Designing a nanobody against a VWFA domain-containing protein from Bacillota

Target sequence: MSKTVNIVVDASGSMAEDDKNAVVKYLLNGICNVMGTPGFDDVEFALYQWGQESKKIDNLEKAKIEFAGRSPLSGLEELKQIIDENQTMIFVSDGNFNSGDKAHIKKMSVNIIPIFVGIDANRTILQDIATEKVVYSVTDFMQAVYECV

Starting nanobody (both chains are numbered sequentially): QVQLVESGGGLVQAGGSLTLSCVASGRTIRGFPMGWFRQAPGKEREFVAAITARERSTNYADSVKGRFTISRDDAKNTVYLQMNSLKPEETAVYYCAAYVLSGLSTDPDNYNYWGQGTQVTVSS

A model of the two together, with the target as the first chain:
């Protein structure tokens, strides 16, 4: 079984509001700090943004995610071409996306673990895409990462 | 923190061979893609070779392809660079580096942890 975990960050403009972008940076740095420690010594991470431009991000600690506009459905189709659906996905979002996108997000991975960002996050839509129907807060991100191993 | 320590550099005649080692401590490198870079005086740090974490897929700069071999021994937390048929223009400080995402990168700015370097001098 592959041990790569895909982190997909919703790069929509609402994710730049209310310090959500700073919270995302905190989360990504936390993931970087656990790599190679006991329990995480045989796992790799890949980072992607879903947004105006949907792409792989090549630097975790210095990630430059461009938060703007809407995260379009075509961006999910682009990411689906490069993300292995048999790998666990951590999905980072405030849930401010179209309900019609839920089915497309669910097809991205056999195991989707959402982390909500922001007090105003739509936790219901995130729960709907969660494989285990559990949505983690940023303060519980270590539990979400632990579920990946 | 990952600490990387290179060794094995030195003086060698053109056409000769050297093996560089990079021993990691603090964390296991088993999940980290690893790379070798080099920097000649007055030049920017340039990519030499990289190896992925589990699949052991490799990538080499065109100038060293066929002569250099990167390998890893995760049980020893060590990465190696075998350098054969060395040329004087390969005189440089060689650095080991660790990447924290899956895959490979040839861009030194994407690597998160660096060793102090080991000097390789190739005499004509």
């Amino acid at each position: 079984m592959s041990k790569t975990v895909n982190i997909v960050v919703d790069a929509s403009g609402s994710m730049a509001e209310d310090d959500k972008n700073a919270v995302v940076k905190y989360l990504l740095n936390g993931i970087c700090n656990v790599m190679g420690t006991p329990g995480f010594d045989d796992v790799e991470f890949a980072l992607y943004q879903w947004g105006q431009e949907s792409k792989k991000i090549d630097n975790l600690e210095k990630a430059k995610i461009e938060f703007a506009g809407r995260s379009p459905l075509s961006g999910l189709e682009e990411l689906k071409q490069i993300i292995d659906e048999n790998q666990t996905m951590i999905f980072v979002s405030d849930g401010n996306f179209n309900s019609g996108d839920k089915a497309h997000i669910k097809k991205m991975s056999v195991n989707i673990i959402p982390i909500f960002v922001g007090i105003d996050a739509n936790r219901t839509i995130l729960q709907d895409i969660a494989t285990e129907k559990v949505v983690y807060s940023v303060t519980d991100f270590m539990q979400a990462v632990y579920e990946c191993v | 923190q990952v600490q990387l320590v290179e060794s094995g550099g030195g003086l060698v005649q053109a056409g000769g061979s050297l093996t560089l080692s990079c021993v990691a401590s603090g964390r296991t490198i088993r999940g980290f893609p690893m790379g070798w870079f080099r920097q000649a005086p007055g030049k920017e740090r340039e990519f030499v070779a990289a190896i992925t974490a589990r699949e052991r897929s490799t990538n080499y700069a065109d100038s060293v392809k066929g002569r250099f071999t990167i390998s890893r021994d995760d049980a020893k937390n060590t990465v190696y660079l075998q350098m054969n048929s060395l040329k004087p223009e390969e005189t440089a400080v060689y650095y080991c580096a660790a990447y924290v995402l899956s895959g490979l990168s040839t861009d030194p700015d994407n690597y998160n942890y660096w060793g102090q370097g080991t000097q390789v001098t190739v005499s004509s």

All structures and binding outcomes here are computational estimates, and none has been measured.

What happens when binder serine 102, in CDR3, is changed to lysine?

Result: Predicted affinity rises, and this variant becomes the reference, the design that swaps are made on and judged against. Like serine, Lys102 rests against target Glu44 and pairs its backbone with target Phe45. It loses a backbone hydrogen bond to target Lys56 but gains a bond to target Thr4. Its reach and its positive charge beside a glutamate probably both help.

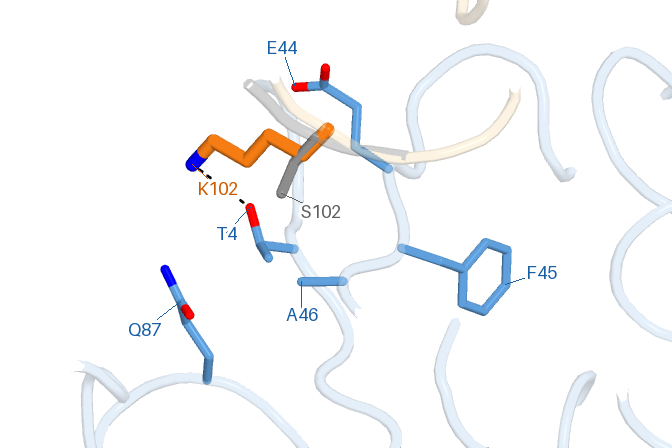
Serine 102 (gray) to lysine (orange), with target residues including Thr4, Glu44 and Phe45 in blue. Only one of the repeated predictions is pictured each time, with dashes for its possible hydrogen bonds; some don't hold up in repeat predictions, and the text doesn't count them.

What about its neighbor, with binder leucine 101 to phenylalanine?

Result: The variant is expected to be a weaker binder, so leucine stays. Leu101 nestles among target Phe45, Ala46, Leu47, Asp58, Asn59 and Leu60. The ring reaches target Cys32 but gives up Ala46 and Asn59, suggesting a poorer match in shape.

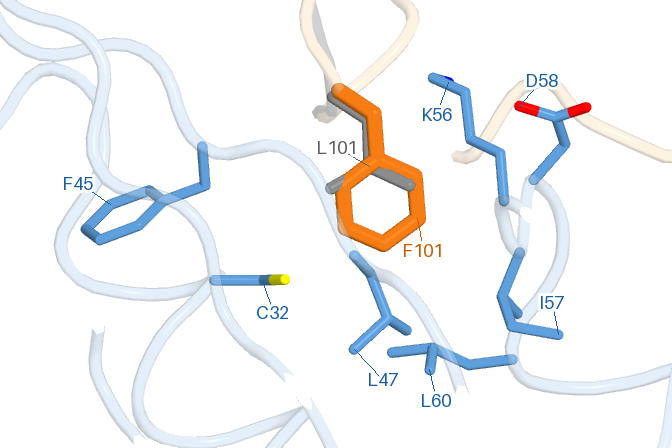
Leucine 101 to phenylalanine, near target Cys32, Phe45, Leu47 and Leu60.

How does the binder fare with tyrosine 99 to tryptophan, also in CDR3?

Result: Predicted affinity falls sharply, and the swap is dropped. Tyr99 lies against target Asp58 and hydrogen-bonds to its backbone. The variant cannot be placed reliably on the target, perhaps because tryptophan is bulkier and lacks the hydroxyl.

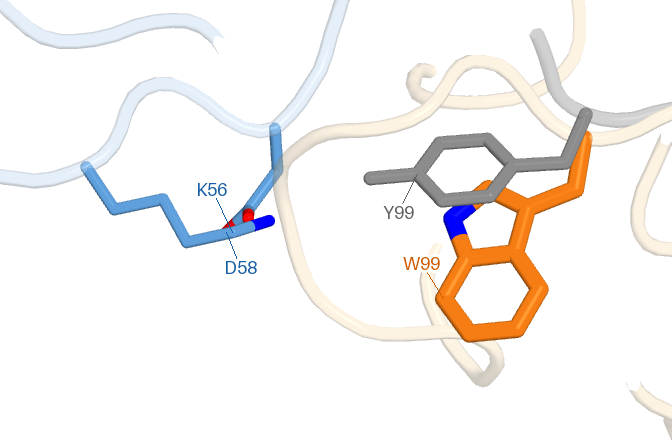
Tyrosine 99 to tryptophan, overlaid on the reference pose beside target Lys56 and Asp58.

What follows from arginine 56 to glycine in the binder's CDR2?

Result: This variant outperforms the reference in silico and replaces it. Neither residue touches the target consistently. Elsewhere, binder Lys102 gains a backbone bond to target Lys56, while binder Tyr113 leaves target Cys32. The contacts offer no clear explanation, and the effect may be indirect.

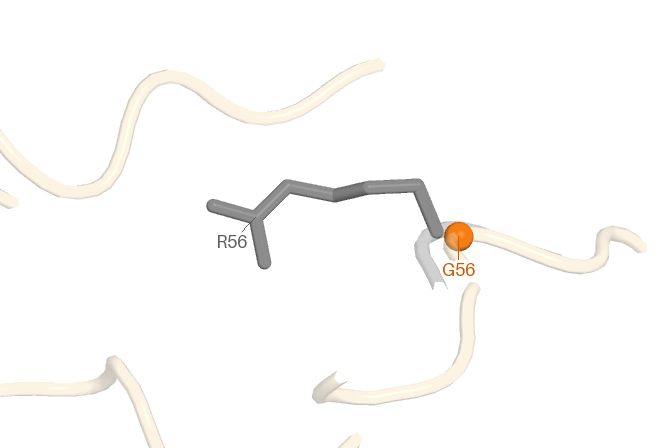
Arginine 56 to glycine, with no target residue near enough to show.

In the binder's CDR1, what does phenylalanine 32 to histidine do?

Result: Predicted affinity decreases greatly, so the reference stands. Phe32 covers target Met35 and Gly36, whereas histidine meets only Met35. Binder Arg27 also loses its bond to the backbone of target Cys32. A smaller, more polar ring seems ill suited to this nonpolar patch.

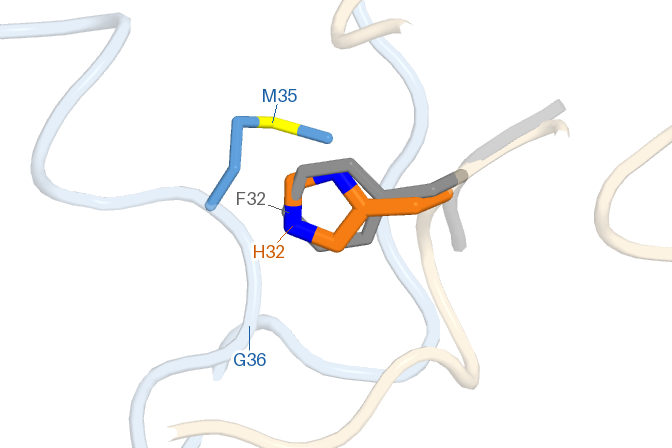
Phenylalanine 32 to histidine, beside target Met35 and Gly36.

And binder phenylalanine 32 to lysine?

Result: The variant is far inferior by the score and is set aside. No dependable pose emerges to show what becomes of the contacts with target Met35 and Gly36. Taken with histidine, this suggests that the patch prefers a hydrophobic partner.

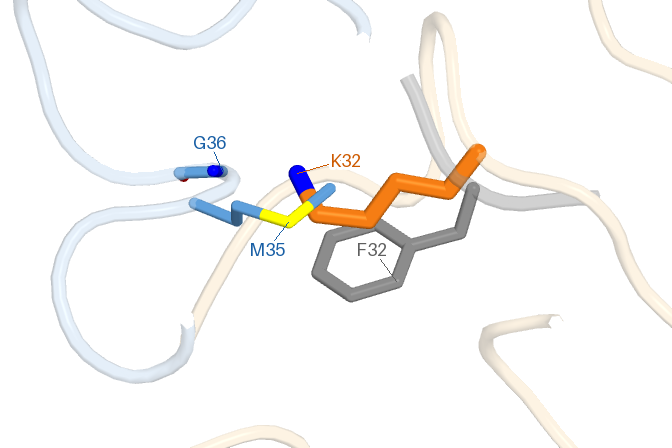
Phenylalanine 32 to lysine, superimposed on the reference pose near target Met35 and Gly36.

Back in CDR3, what comes of binder leucine 101 to proline?

Result: A much weaker binder is expected, and leucine is retained. The model finds no convincing arrangement for the complex. Proline probably cannot fill leucine's place among target Phe45, Leu47 and Leu60, and its constrained backbone may distort the loop.

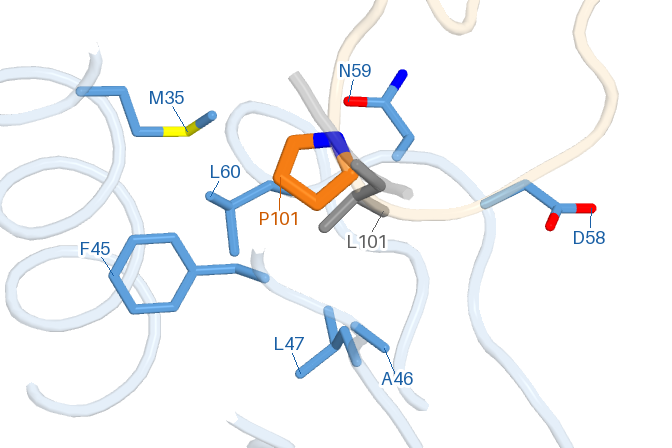
Leucine 101 to proline, laid onto the reference pose near target Phe45, Leu47 and Leu60.

What if the swap is binder lysine 102 to leucine?

Result: Predicted affinity falls steeply, so lysine remains. In the reference, Lys102 touches target Glu44 and bonds to target Thr4, Phe45 and Lys56, the latter two through its backbone. The variant's placement is uncertain. Since serine is tolerated and lysine favored, the site appears to need a polar side chain.

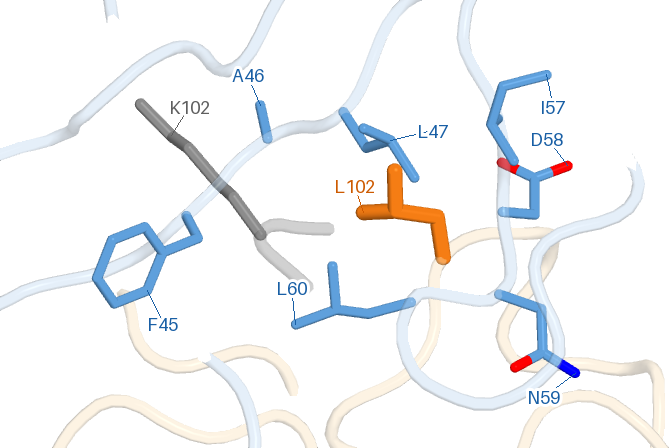
Lysine 102 to leucine, overlaid on the reference pose with target Phe45, Ala46, Leu47 and Asp58.

Further along CDR3, how does binder asparagine 112 to glutamine compare?

Result: Predicted affinity increases, making this the new reference. Asn112 hydrogen-bonds to target Glu61, while the longer glutamine leans on target Cys32 instead. Binder Val100 shifts from target Cys32 to Ile31. The rearranged packing may outweigh both the lost bond and the contacts CDR1 gives up with target Asn33 and Gly36.

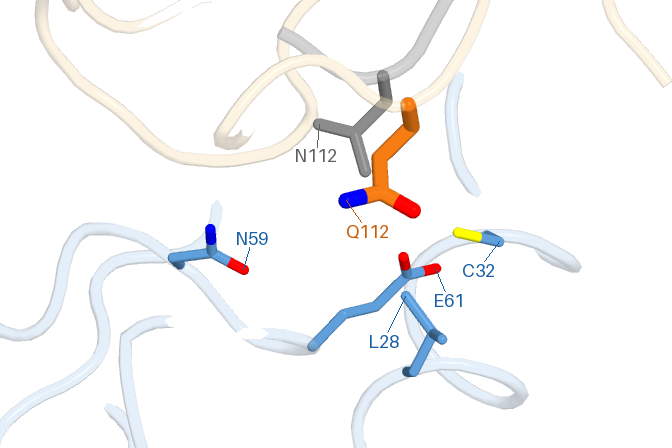
Asparagine 112 to glutamine, near target Leu28, Cys32, Asn59 and Glu61.

What is the effect of glycine 31 to serine in the binder's CDR1?

Result: The variant is superior by the score and is carried forward. Glycine only grazes target Met35, Asp41 and Glu44, but serine hydrogen-bonds to the backbone of target Val43. Nearby, binder Thr28 trades packing for another bond to the backbone of target Gly36. The small hydroxyl plausibly helps anchor the loop.

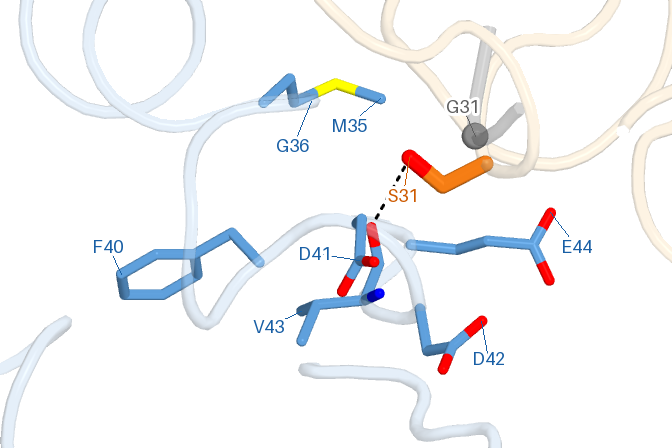
Glycine 31 to serine, near target Met35, Asp41, Val43 and Glu44.

Next door, what does binder arginine 30 to phenylalanine bring?

Result: It underperforms by a wide margin in silico and is discarded. Arg30 forms salt bridges with target Asp41 and Asp42, whereas phenylalanine merely rests on Asp41. The bridge from binder Asp109 to target Lys62 also disappears. This acidic target loop apparently favors a positive partner.

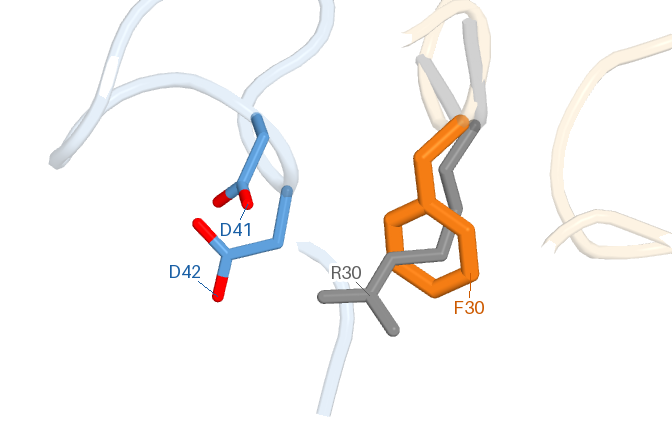
Arginine 30 to phenylalanine, beside target Asp41 and Asp42.

Staying in CDR1, what about binder threonine 28 to isoleucine?

Result: Predicted affinity decreases markedly, and threonine is kept. Thr28 bonds to the backbone of target Gly36 through both its own backbone and its hydroxyl. Isoleucine is similarly branched but has no hydroxyl, which may be why the variant has no well-defined pose.

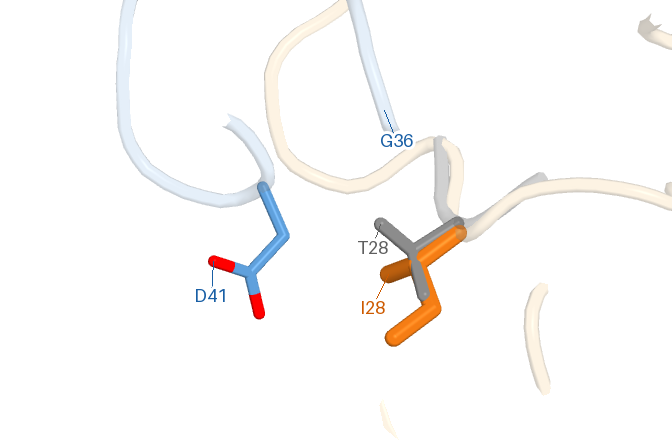
Threonine 28 to isoleucine, superimposed on the reference pose near target Gly36 and Asp41.

How does an isomer behave in CDR3, with binder leucine 101 to isoleucine?

Result: The variant is expected to be a far weaker binder and is not adopted. Leu101 now sits against target Phe45, Leu47 and Asp58, while isoleucine reaches only target Leu60. Alongside phenylalanine and proline, this implies that leucine's shape matters as well as its hydrophobicity.

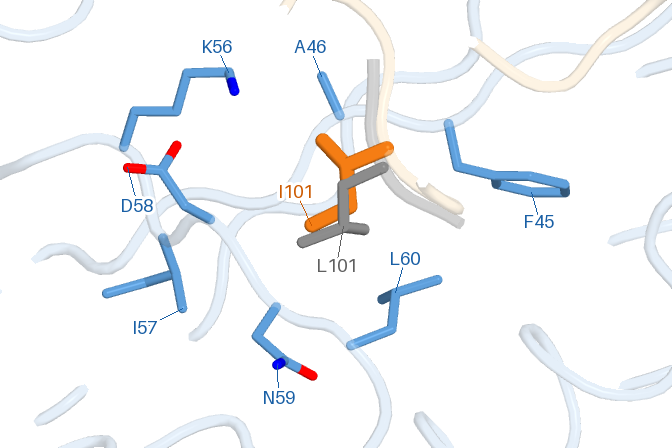
Leucine 101 to isoleucine, near target Phe45, Asp58 and Leu60.

What does a charge reversal in CDR3 do, with binder aspartate 109 to arginine?

Result: Predicted affinity falls a long way, leaving the reference unchanged. Asp109 makes a salt bridge with target Lys62 and a backbone bond to target Asn59. The variant's contacts cannot be modelled with confidence, but arginine would likely repel that lysine.

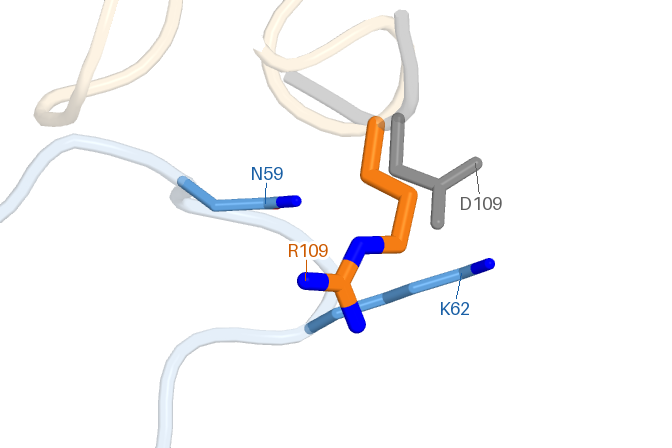
Aspartate 109 to arginine, laid onto the reference pose beside target Asn59 and Lys62.

What happens with arginine 27 to histidine in the binder's CDR1?

Result: The variant is greatly inferior by the score, so arginine stays. Arg27 bonds to the backbone of target Cys32 and Met35, at the end of a helix, and lies along target Gly36 and Thr37. Histidine yields no trustworthy pose. Shorter and mostly neutral, it probably cannot serve those carbonyls as arginine does.

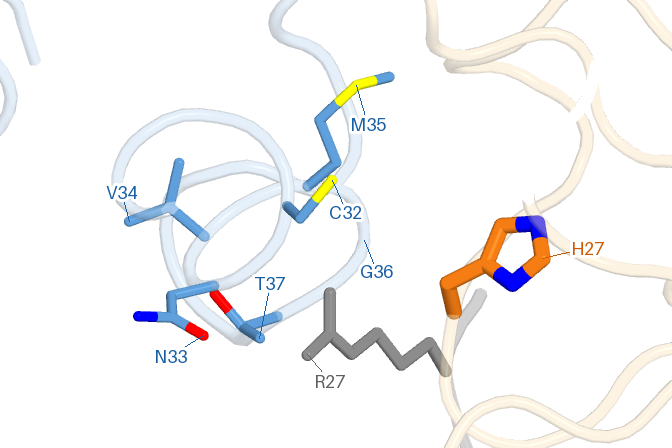
Arginine 27 to histidine, overlaid on the reference pose along target Cys32 through Thr37.

The best design combines glycine 31 to serine, arginine 56 to glycine, serine 102 to lysine and asparagine 112 to glutamine. Its predicted affinity is far above that of the starting nanobody, and its interface is modelled with confidence.

Final sequence: QVQLVESGGGLVQAGGSLTLSCVASGRTIRSFPMGWFRQAPGKEREFVAAITAREGSTNYADSVKGRFTISRDDAKNTVYLQMNSLKPEETAVYYCAAYVLKGLSTDPDNYQYWGQGTQVTVSS

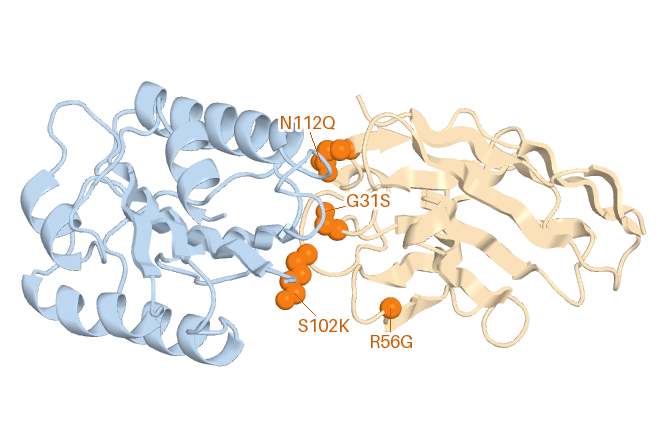
The final complex, with the target pale blue, the binder pale orange and the changed side chains as orange spheres.

So what does this target want from a binder? In CDR1, the predictions favor side chains that hydrogen-bond to the target's backbone: a long arginine at 27 and small hydroxyl-bearing residues at 28 and 31. They also favor a positive charge at 30, facing target Asp41 and Asp42, and a hydrophobic ring at 32, over target Met35.

In CDR3, they favor tyrosine at 99 against target Asp58, leucine at 101 against target Phae45 and Leu47, and lysine at 102 beside target Thr4 and Glu44. An acidic residue at 109 suits target Lys62, and glutamine at 112 reaches target Cys32. In CDR2, binder Arg54 forms salt bridges with target Asp42 and Glu44, though no swap tests it, and glycine is preferred to arginine at 56 for unclear reasons.

The predictions argue against removing the binder's hydrogen-bonding groups at 28, 99 or 102, shortening the side chain at 27, breaking the charge pairs at 30 or 109, putting a polar residue at 32, or reshaping the leucine at 101, even into its isomer.